The target was a VOC (vicinal oxygen chelate) family protein from Alphaproteobacteria. Its site combined a short stretch of helix with several strands and their adjoining loops, presenting both hydrophobic and charged side chains.

Target sequence: MLGYVTLGTNNIEKARAFYSALLGELGMSELFDNERLYFYGSDPAGPFVVVGGPYDAQAASVGNGVMVALKCEDDAKINAMHAKALELGAADEGAPGERVPGVFYGAYARDPDGNKLCFYKMGG

The starting binder was an antibody Fv: VH: QVQLVQSGAEVKKPGSSVKVSCKASGYNFSYYRINWVRQAPGQGLEWMGWISLFADRIYYNPKFKGRVTITADKSTSTAYMELSSLRSEDTAVYYCARLTAGTEETYWGQGTTVTVSS VL: DIVMTQSPDSLAVSLGERATINCRSSQSLLFFMGANFLEWYQQKPGQPPKLLIYKASTRASGVPDRFSGSGSGTDFTLTISSLQAEDVAVYYCFHNLKEPLTFGGGTKVEIK

Structure prediction before any mutation:
Amino acid sequence: MLGYVTLGTNNIEKARAFYSALLGELGMSELFDNERLYFYGSDPAGPFVVVGGPYDAQAASVGNGVMVALKCEDDAKINAMHAKALELGAADEGAPGERVPGVFYGAYARDPDGNKLCFYKMGG
Amino acid sequence: QVQLVQSGAEVKKPGSSVKVSCKASGYNFSYYRINWVRQAPGQGLEWMGWISLFADRIYYNPKFKGRVTITADKSTSTAYMELSSLRSEDTAVYYCARLTAGTEETYWGQGTTVTVSS
Amino acid sequence: DIVMTQSPDSLAVSLGERATINCRSSQSLLFFMGANFLEWYQQKPGQPPKLLIYKASTRASGVPDRFSGSGSGTDFTLTISSLQAEDVAVYYCFHNLKEPLTFGGGTKVEIK
Repeated sequence: MLGYVTLGTNNIEKARAFYSALLGELGMSELFDNERLYFYGSDPAGPFVVVGGPYDAQAASVGNGVMVALKCEDDAKINAMHAKALELGAADEGAPGERVPGVFYGAYARDPDGNKLCFYKMGG
Repeated sequence: QVQLVQSGAEVKKPGSSVKVSCKASGYNFSYYRINWVRQAPGQGLEWMGWISLFADRIYYNPKFKGRVTITADKSTSTAYMELSSLRSEDTAVYYCARLTAGTEETYWGQGTTVTVSS
Repeated sequence: DIVMTQSPDSLAVSLGERATINCRSSQSLLFFMGANFLEWYQQKPGQPPKLLIYKASTRASGVPDRFSGSGSGTDFTLTISSLQAEDVAVYYCFHNLKEPLTFGGGTKVEIK
């Protein structure tokens, strides 16, 4: 069971503003911080999306091949989440669409620190 | 080897102000809040507020709003608390502290005695 | 604001006997990851507070095992199973759940 994922940032104030607004559209809020890390979720027991500074205090960087996928209830929500991410300053990494016809509908963005996000729904 | 070292004792007159310093070492000063807590003679502990350089935020306890100014200087790893319009009831020991929730990594300065006498 | 109420205000206990200190919060401190954001501090004259217990029941490194914390939600207890002379101090409960951060009123523990 996934507990949380940590996304690095070099501007925590900007990252918190971005994720509070974006994840709020999925019913998530900033539940807890230990001053370095800020935890977003809907249940205090998890799971969480976490943003913060690296433990070693060096600049955060993006891991090649890392992506966090956020499940949405339908295609309209996926479109809205992608549009919202771009409005909040994300870079477009793939407009909403069927990636696998009838099986997977998704949209992709990079947050202001370059971390890759996916908004998706599986068929059915 | 985290250390918080505070400035020395102060004797002040009513109506003046005092500025207490807290020099941090042994950790990344910018990541963690510095809290200020005071204790009047024979009394309990009273949280005054904190500053976070990382989050670019300051929280003041409403009981002190308007009289307390908390600042920090990243280049010297030093936090400051200034209390203005001093009264005799502000006589206390003032502590700086790291008070991170849910962990044993808490650290306190040695305290700074401020005496306000007419 | 979360109000922290300690009892008793003072306590006299014979050496080697059990000391029990109670703390009640006006709101539940049970929240993130099922943890209670309640801490116990010991303070001796002329010294800053020293952390004994965090998350209600976890002993900080170097704290003797005669100190234990228990309770959840709004009711918490610090127990010193066999009081030693060096345990004479004022004990405070403290929450770090949300601002303002608040301490209990303190419990002075003395040798009977």

All structures and binding outcomes described here were computed, and none came from measurement. Residues were numbered sequentially along each chain.

In the starting model, the heavy-chain loops met target I12, the D33–Y38 segment and the G53–A57 loop. The light-chain CDR-L1 loop lay against target L31, F32, F39, P44 and F48. Each round was compared with the baseline, the best design up to that point.

In round 1, when the binder acquired light-chain F32V, the complex was predicted to be far less stable. The phenylalanine had rested against target F32, F39 and F48, whereas the valine variant could not be placed reliably. A short, branched side chain probably could not fill this aromatic patch.

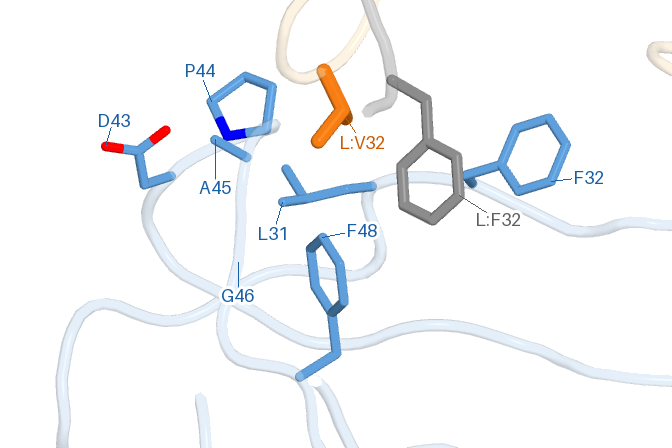
Light-chain F32V overlaid on the baseline pose, with the old side chain in gray, the new one in orange and target residues, including L31, F32, P44 and F48, in blue. Here and below, any dashes link polar atoms that lie close in one sampled model; the text goes by what most predictions agree on, which may be fewer bonds.

The binder took on heavy-chain R57G in round 2, and its predicted engagement was severely impaired. The arginine had sat near the like charge of target R16, yet removing it left no dependable binding geometry. Any relief from repulsion may have been outweighed by the flexibility that glycine brings to a loop.

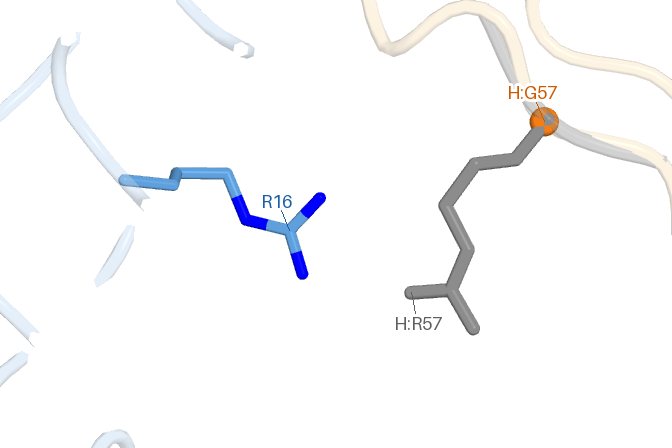
Heavy-chain R57G overlaid on the baseline pose beside target R16.

Carrying light-chain M33W in round 3, the binder was expected to attach much less firmly. The methionine had touched target F48 and formed a backbone-to-backbone hydrogen bond with target P44. The variant's position was uncertain, but a bulky, rigid indole may have prevented that close approach.

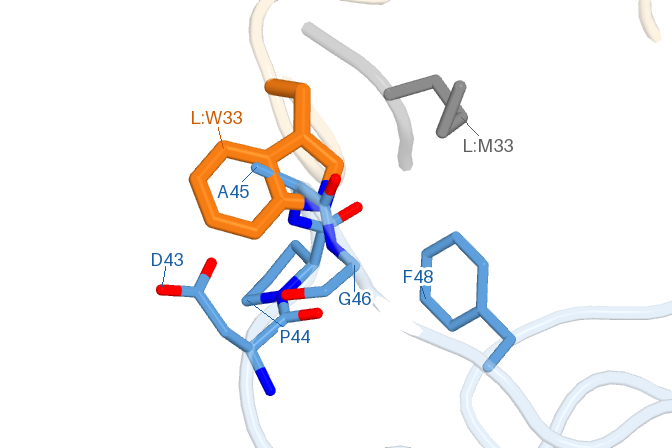
Light-chain M33W overlaid on the baseline pose near target P44, A45 and F48.

With heavy-chain A55D in round 4, predicted binding weakened. The alanine had only grazed target I12, E13, R16 and Y38, and the aspartate variant gave no trustworthy arrangement. A carboxylate here may have been repelled by target E13 or been costly to shield from water.

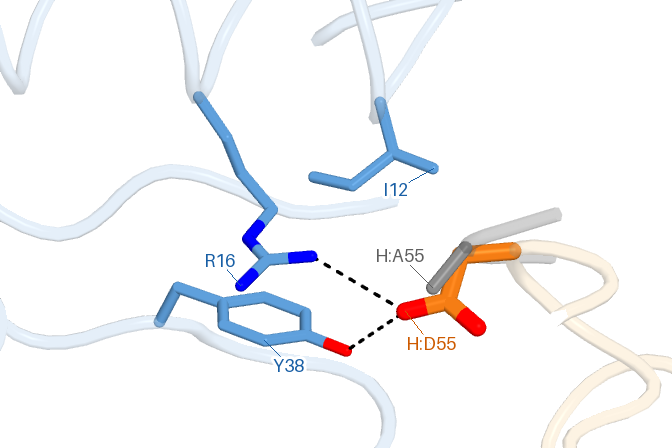
Heavy-chain A55D with target I12, R16 and Y38.

Round 5 introduced heavy-chain F54L, and the modelled complex was much less stable. The phenylalanine had lain against target I12, R36 and Y38; with leucine, no contacts could be assigned with confidence. Leucine is also hydrophobic, which suggested that the size and flat face of the ring mattered.

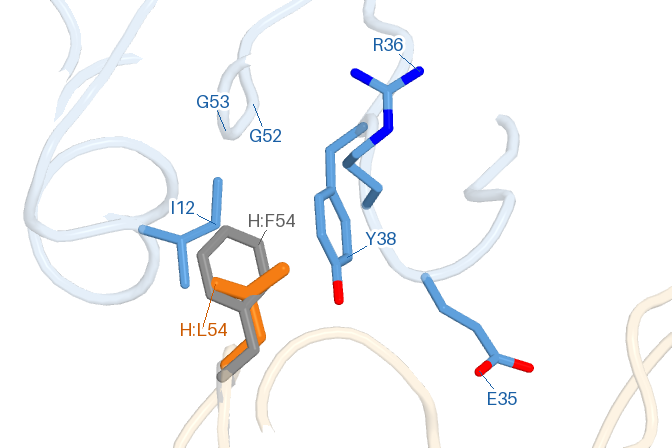
Heavy-chain F54L overlaid on the baseline pose among target I12, R36 and Y38.

When the binder took on heavy-chain F54M in round 6, its predicted engagement was greatly impaired. The ring's packing on target I12, R36 and Y38 gave way to a poorly defined complex. A flexible side chain apparently replaced the aromatic surface no better than a branched one.

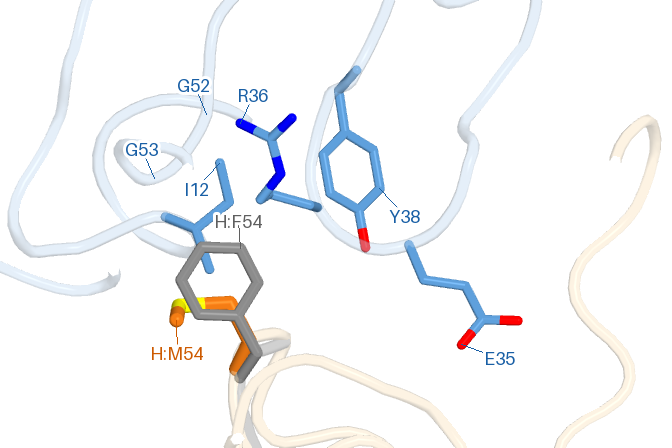
Heavy-chain F54M overlaid on the baseline pose among target I12, R36 and Y38.

Carrying light-chain F31S in round 7, the binder was predicted to attach far less firmly. The phenylalanine had covered target L31 and P44, while the serine variant found no convincing fit. A small polar residue was probably a poor partner for those nonpolar side chains.

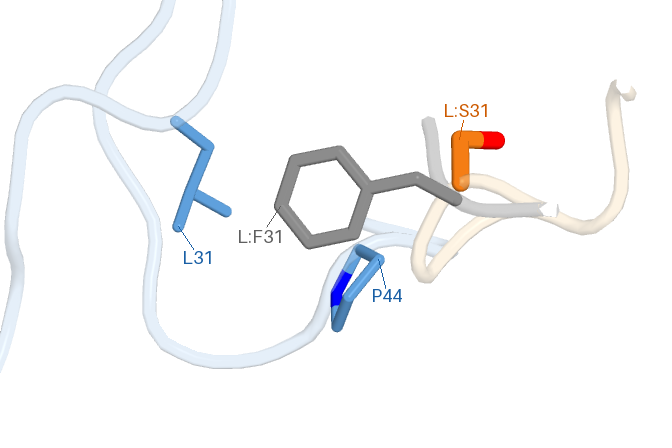
Light-chain F31S overlaid on the baseline pose beside target L31 and P44.

With light-chain M33N in round 8, computed binding weakened sharply, and the binder's placement became unreliable. Asparagine could in principle have kept the backbone hydrogen bond to target P44, but its short, polar side chain was unlikely to replace methionine against target F48. Together with round 3, this suggested a need for a slender, nonpolar residue.

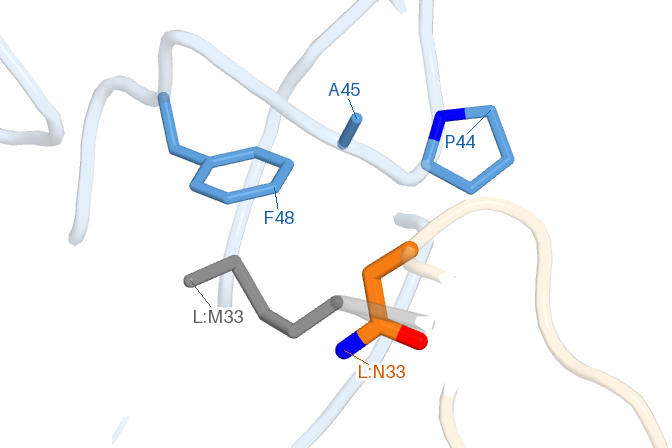
Light-chain M33N overlaid on the baseline pose near target P44, A45 and F48.

In round 9, when the binder acquired light-chain F37Y, the complex was predicted to be more stable. Both the old and the new ring leaned on target F32, and the added hydroxyl showed no hydrogen bond to the target, so the contacts did not explain the gain. The substitution entered the baseline.

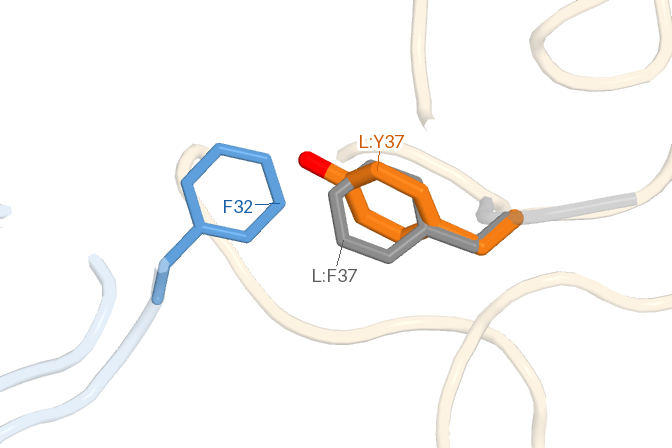
Light-chain F37Y with target F32.

The binder took on heavy-chain A55T+R57Q in round 10, and its predicted engagement was enhanced. Threonine packed against target E13 and Y38, which alanine had merely brushed. Glutamine replaced the positive charge near target R16 with a neutral amide and formed a hydrogen bond to that residue. Either change could have helped, but neither was tested alone. Both were carried forward alongside light-chain F37Y.

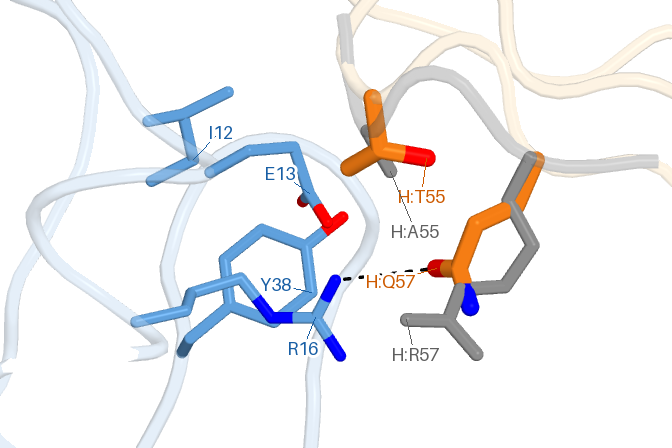
Heavy-chain A55T+R57Q with target I12, E13, R16 and Y38.

Carrying heavy-chain Q57Y in round 11, the binder was expected to attach much less firmly. The glutamine that had bonded to target R16 was gone, and no clear binding mode emerged. Considered with the glycine result, this suggested that the position suited a polar side chain with some reach but without a bulky ring.

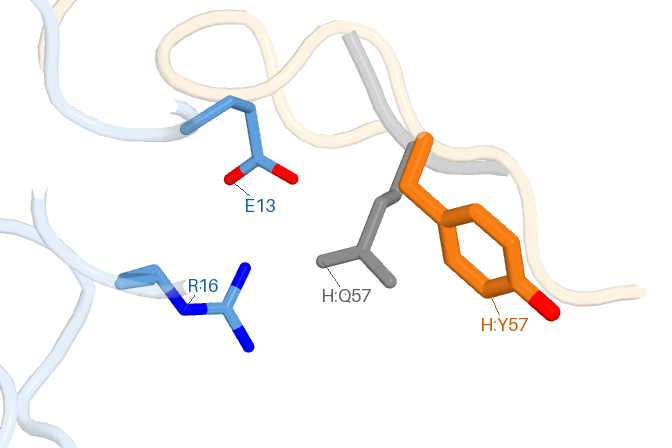
Heavy-chain Q57Y overlaid on the baseline pose beside target E13 and R16.

With heavy-chain R33L + light-chain F31Y in round 12, predicted binding weakened greatly. The arginine had formed a salt bridge with target D33 and engaged target E35 through packing and a backbone hydrogen bond. The phenylalanine had contacted target L31 and P44. The variant could not be positioned with confidence. Loss of the salt bridge was a plausible cause, but its effect could not be separated from that of the new light-chain hydroxyl.

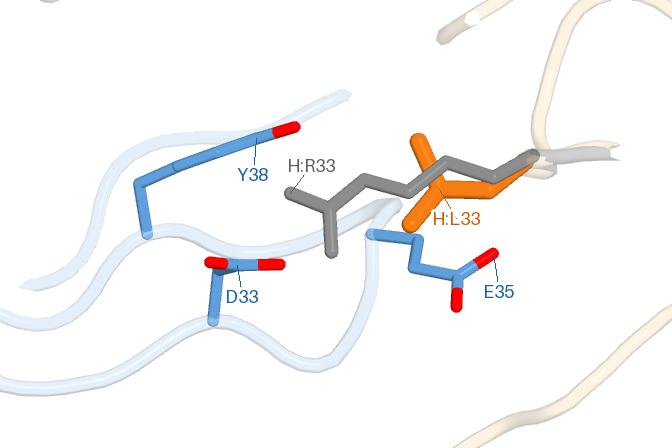
Heavy-chain R33L overlaid on the baseline pose near target D33, E35 and Y38.

Round 13 introduced heavy-chain F54Y, and the modelled complex was about as stable as before. Tyrosine kept the packing on target I12, R36 and Y38, supporting the need for a ring, and added a hydrogen bond to the backbone of target G53. Elsewhere, heavy-chain Q57 lost its bond to target R16 and heavy-chain T100 its contact with target N34, possibly offsetting the addition. The baseline kept phenylalanine.

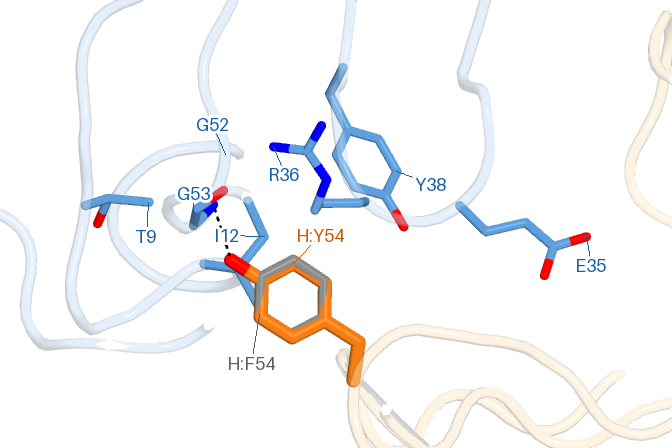
Heavy-chain F54Y with target I12, R36, Y38 and G53.

When the binder took on light-chain F32M in round 14, its predicted engagement was impaired. Methionine still reached target F32, F39 and F48 and also touched target L31 and P44, while heavy-chain T55 lost its packing on target Y38. Methionine's length may explain why it was tolerated better than valine, but broader contact apparently did not make up for ring-against-ring packing.

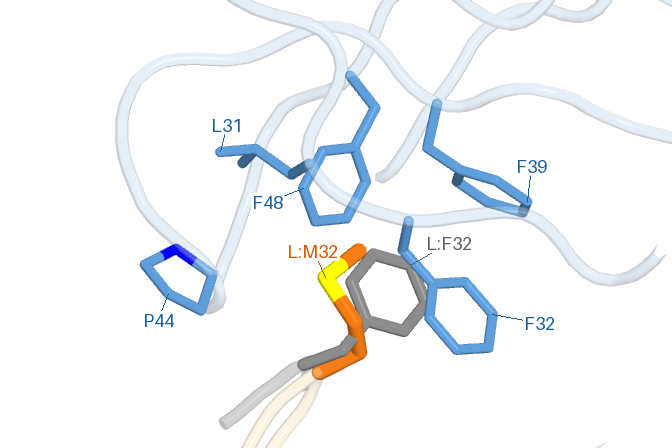
Light-chain F32M with target L31, F32, F39, P44 and F48.

Carrying light-chain F32L+Y37D in round 15, the binder was predicted to attach far less firmly. Both replaced rings had rested on target F32, and light-chain F32 had also met target F39 and F48. No reliable complex was obtained. Removing aromatic surface and placing a charge beside a hydrophobic patch could each have contributed.

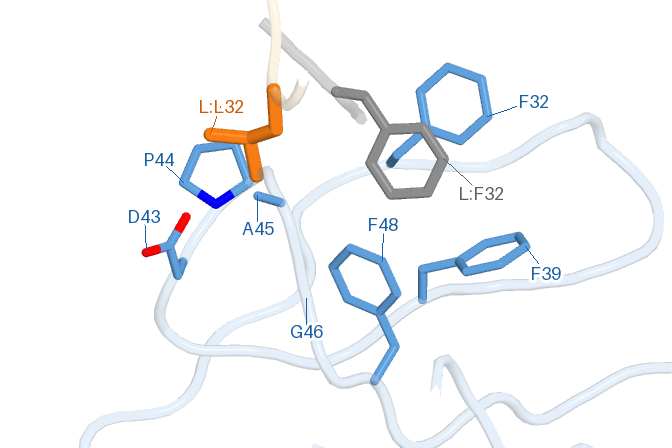
Light-chain F32L overlaid on the baseline pose near target F32, F39, P44 and F48.

With light-chain K98Y in round 16, computed binding held roughly steady. Neither lysine nor tyrosine made a persistent target contact from this CDR-L3 position, which probably explained the small effect. The substitution was not retained.

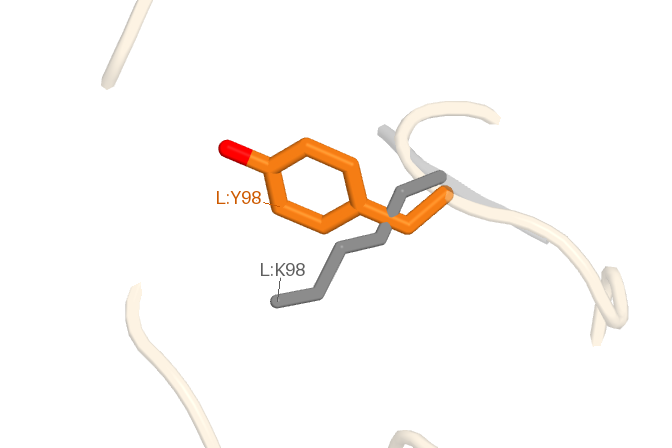
Light-chain K98Y, with no target residue near enough to appear.

The best design overall combined heavy-chain A55T+R57Q with light-chain F37Y. It was predicted to bind far better than the starting design, although confidence in its modelled interface was only moderate.

Final sequence: VH: QVQLVQSGAEVKKPGSSVKVSCKASGYNFSYYRINWVRQAPGQGLEWMGWISLFTDQIYYNPKFKGRVTITADKSTSTAYMELSSLRSEDTAVYYCARLTAGTEETYWGQGTTVTVSS VL: DIVMTQSPDSLAVSLGERATINCRSSQSLLFFMGANYLEWYQQKPGQPPKLLIYKASTRASGVPDRFSGSGSGTDFTLTISSLQAEDVAVYYCFHNLKEPLTFGGGTKVEIK

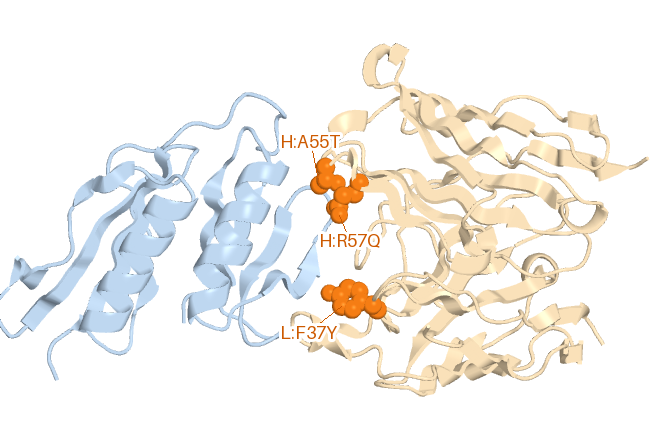
The whole final complex, with the target in pale blue, the binder in pale orange and the side chains that differ from the start as orange spheres.

Taken together, the predictions favored a hydrophobic, largely aromatic CDR-L1 over target L31, F32, F39, P44 and F48. This meant phenylalanine at light-chain positions 31 and 32, methionine at 33 and tyrosine at 37. They also favored an aromatic ring, phenylalanine or tyrosine, at heavy-chain position 54 against target I12, R36 and Y38. Beside the target helix, the preferred combination was the neutral polar pair of heavy-chain T55 and Q57. Heavy-chain R33 supplied the salt bridge to target D33, although it was never changed alone, and heavy-chain Y31, Y32 and T100 contacted the target loops but were not varied.

The predictions disfavored replacing the interface rings with aliphatic or small polar side chains, and placing tryptophan or asparagine at light-chain position 33. They likewise argued against aspartate at heavy-chain position 55 and against glycine or tyrosine at heavy-chain position 57.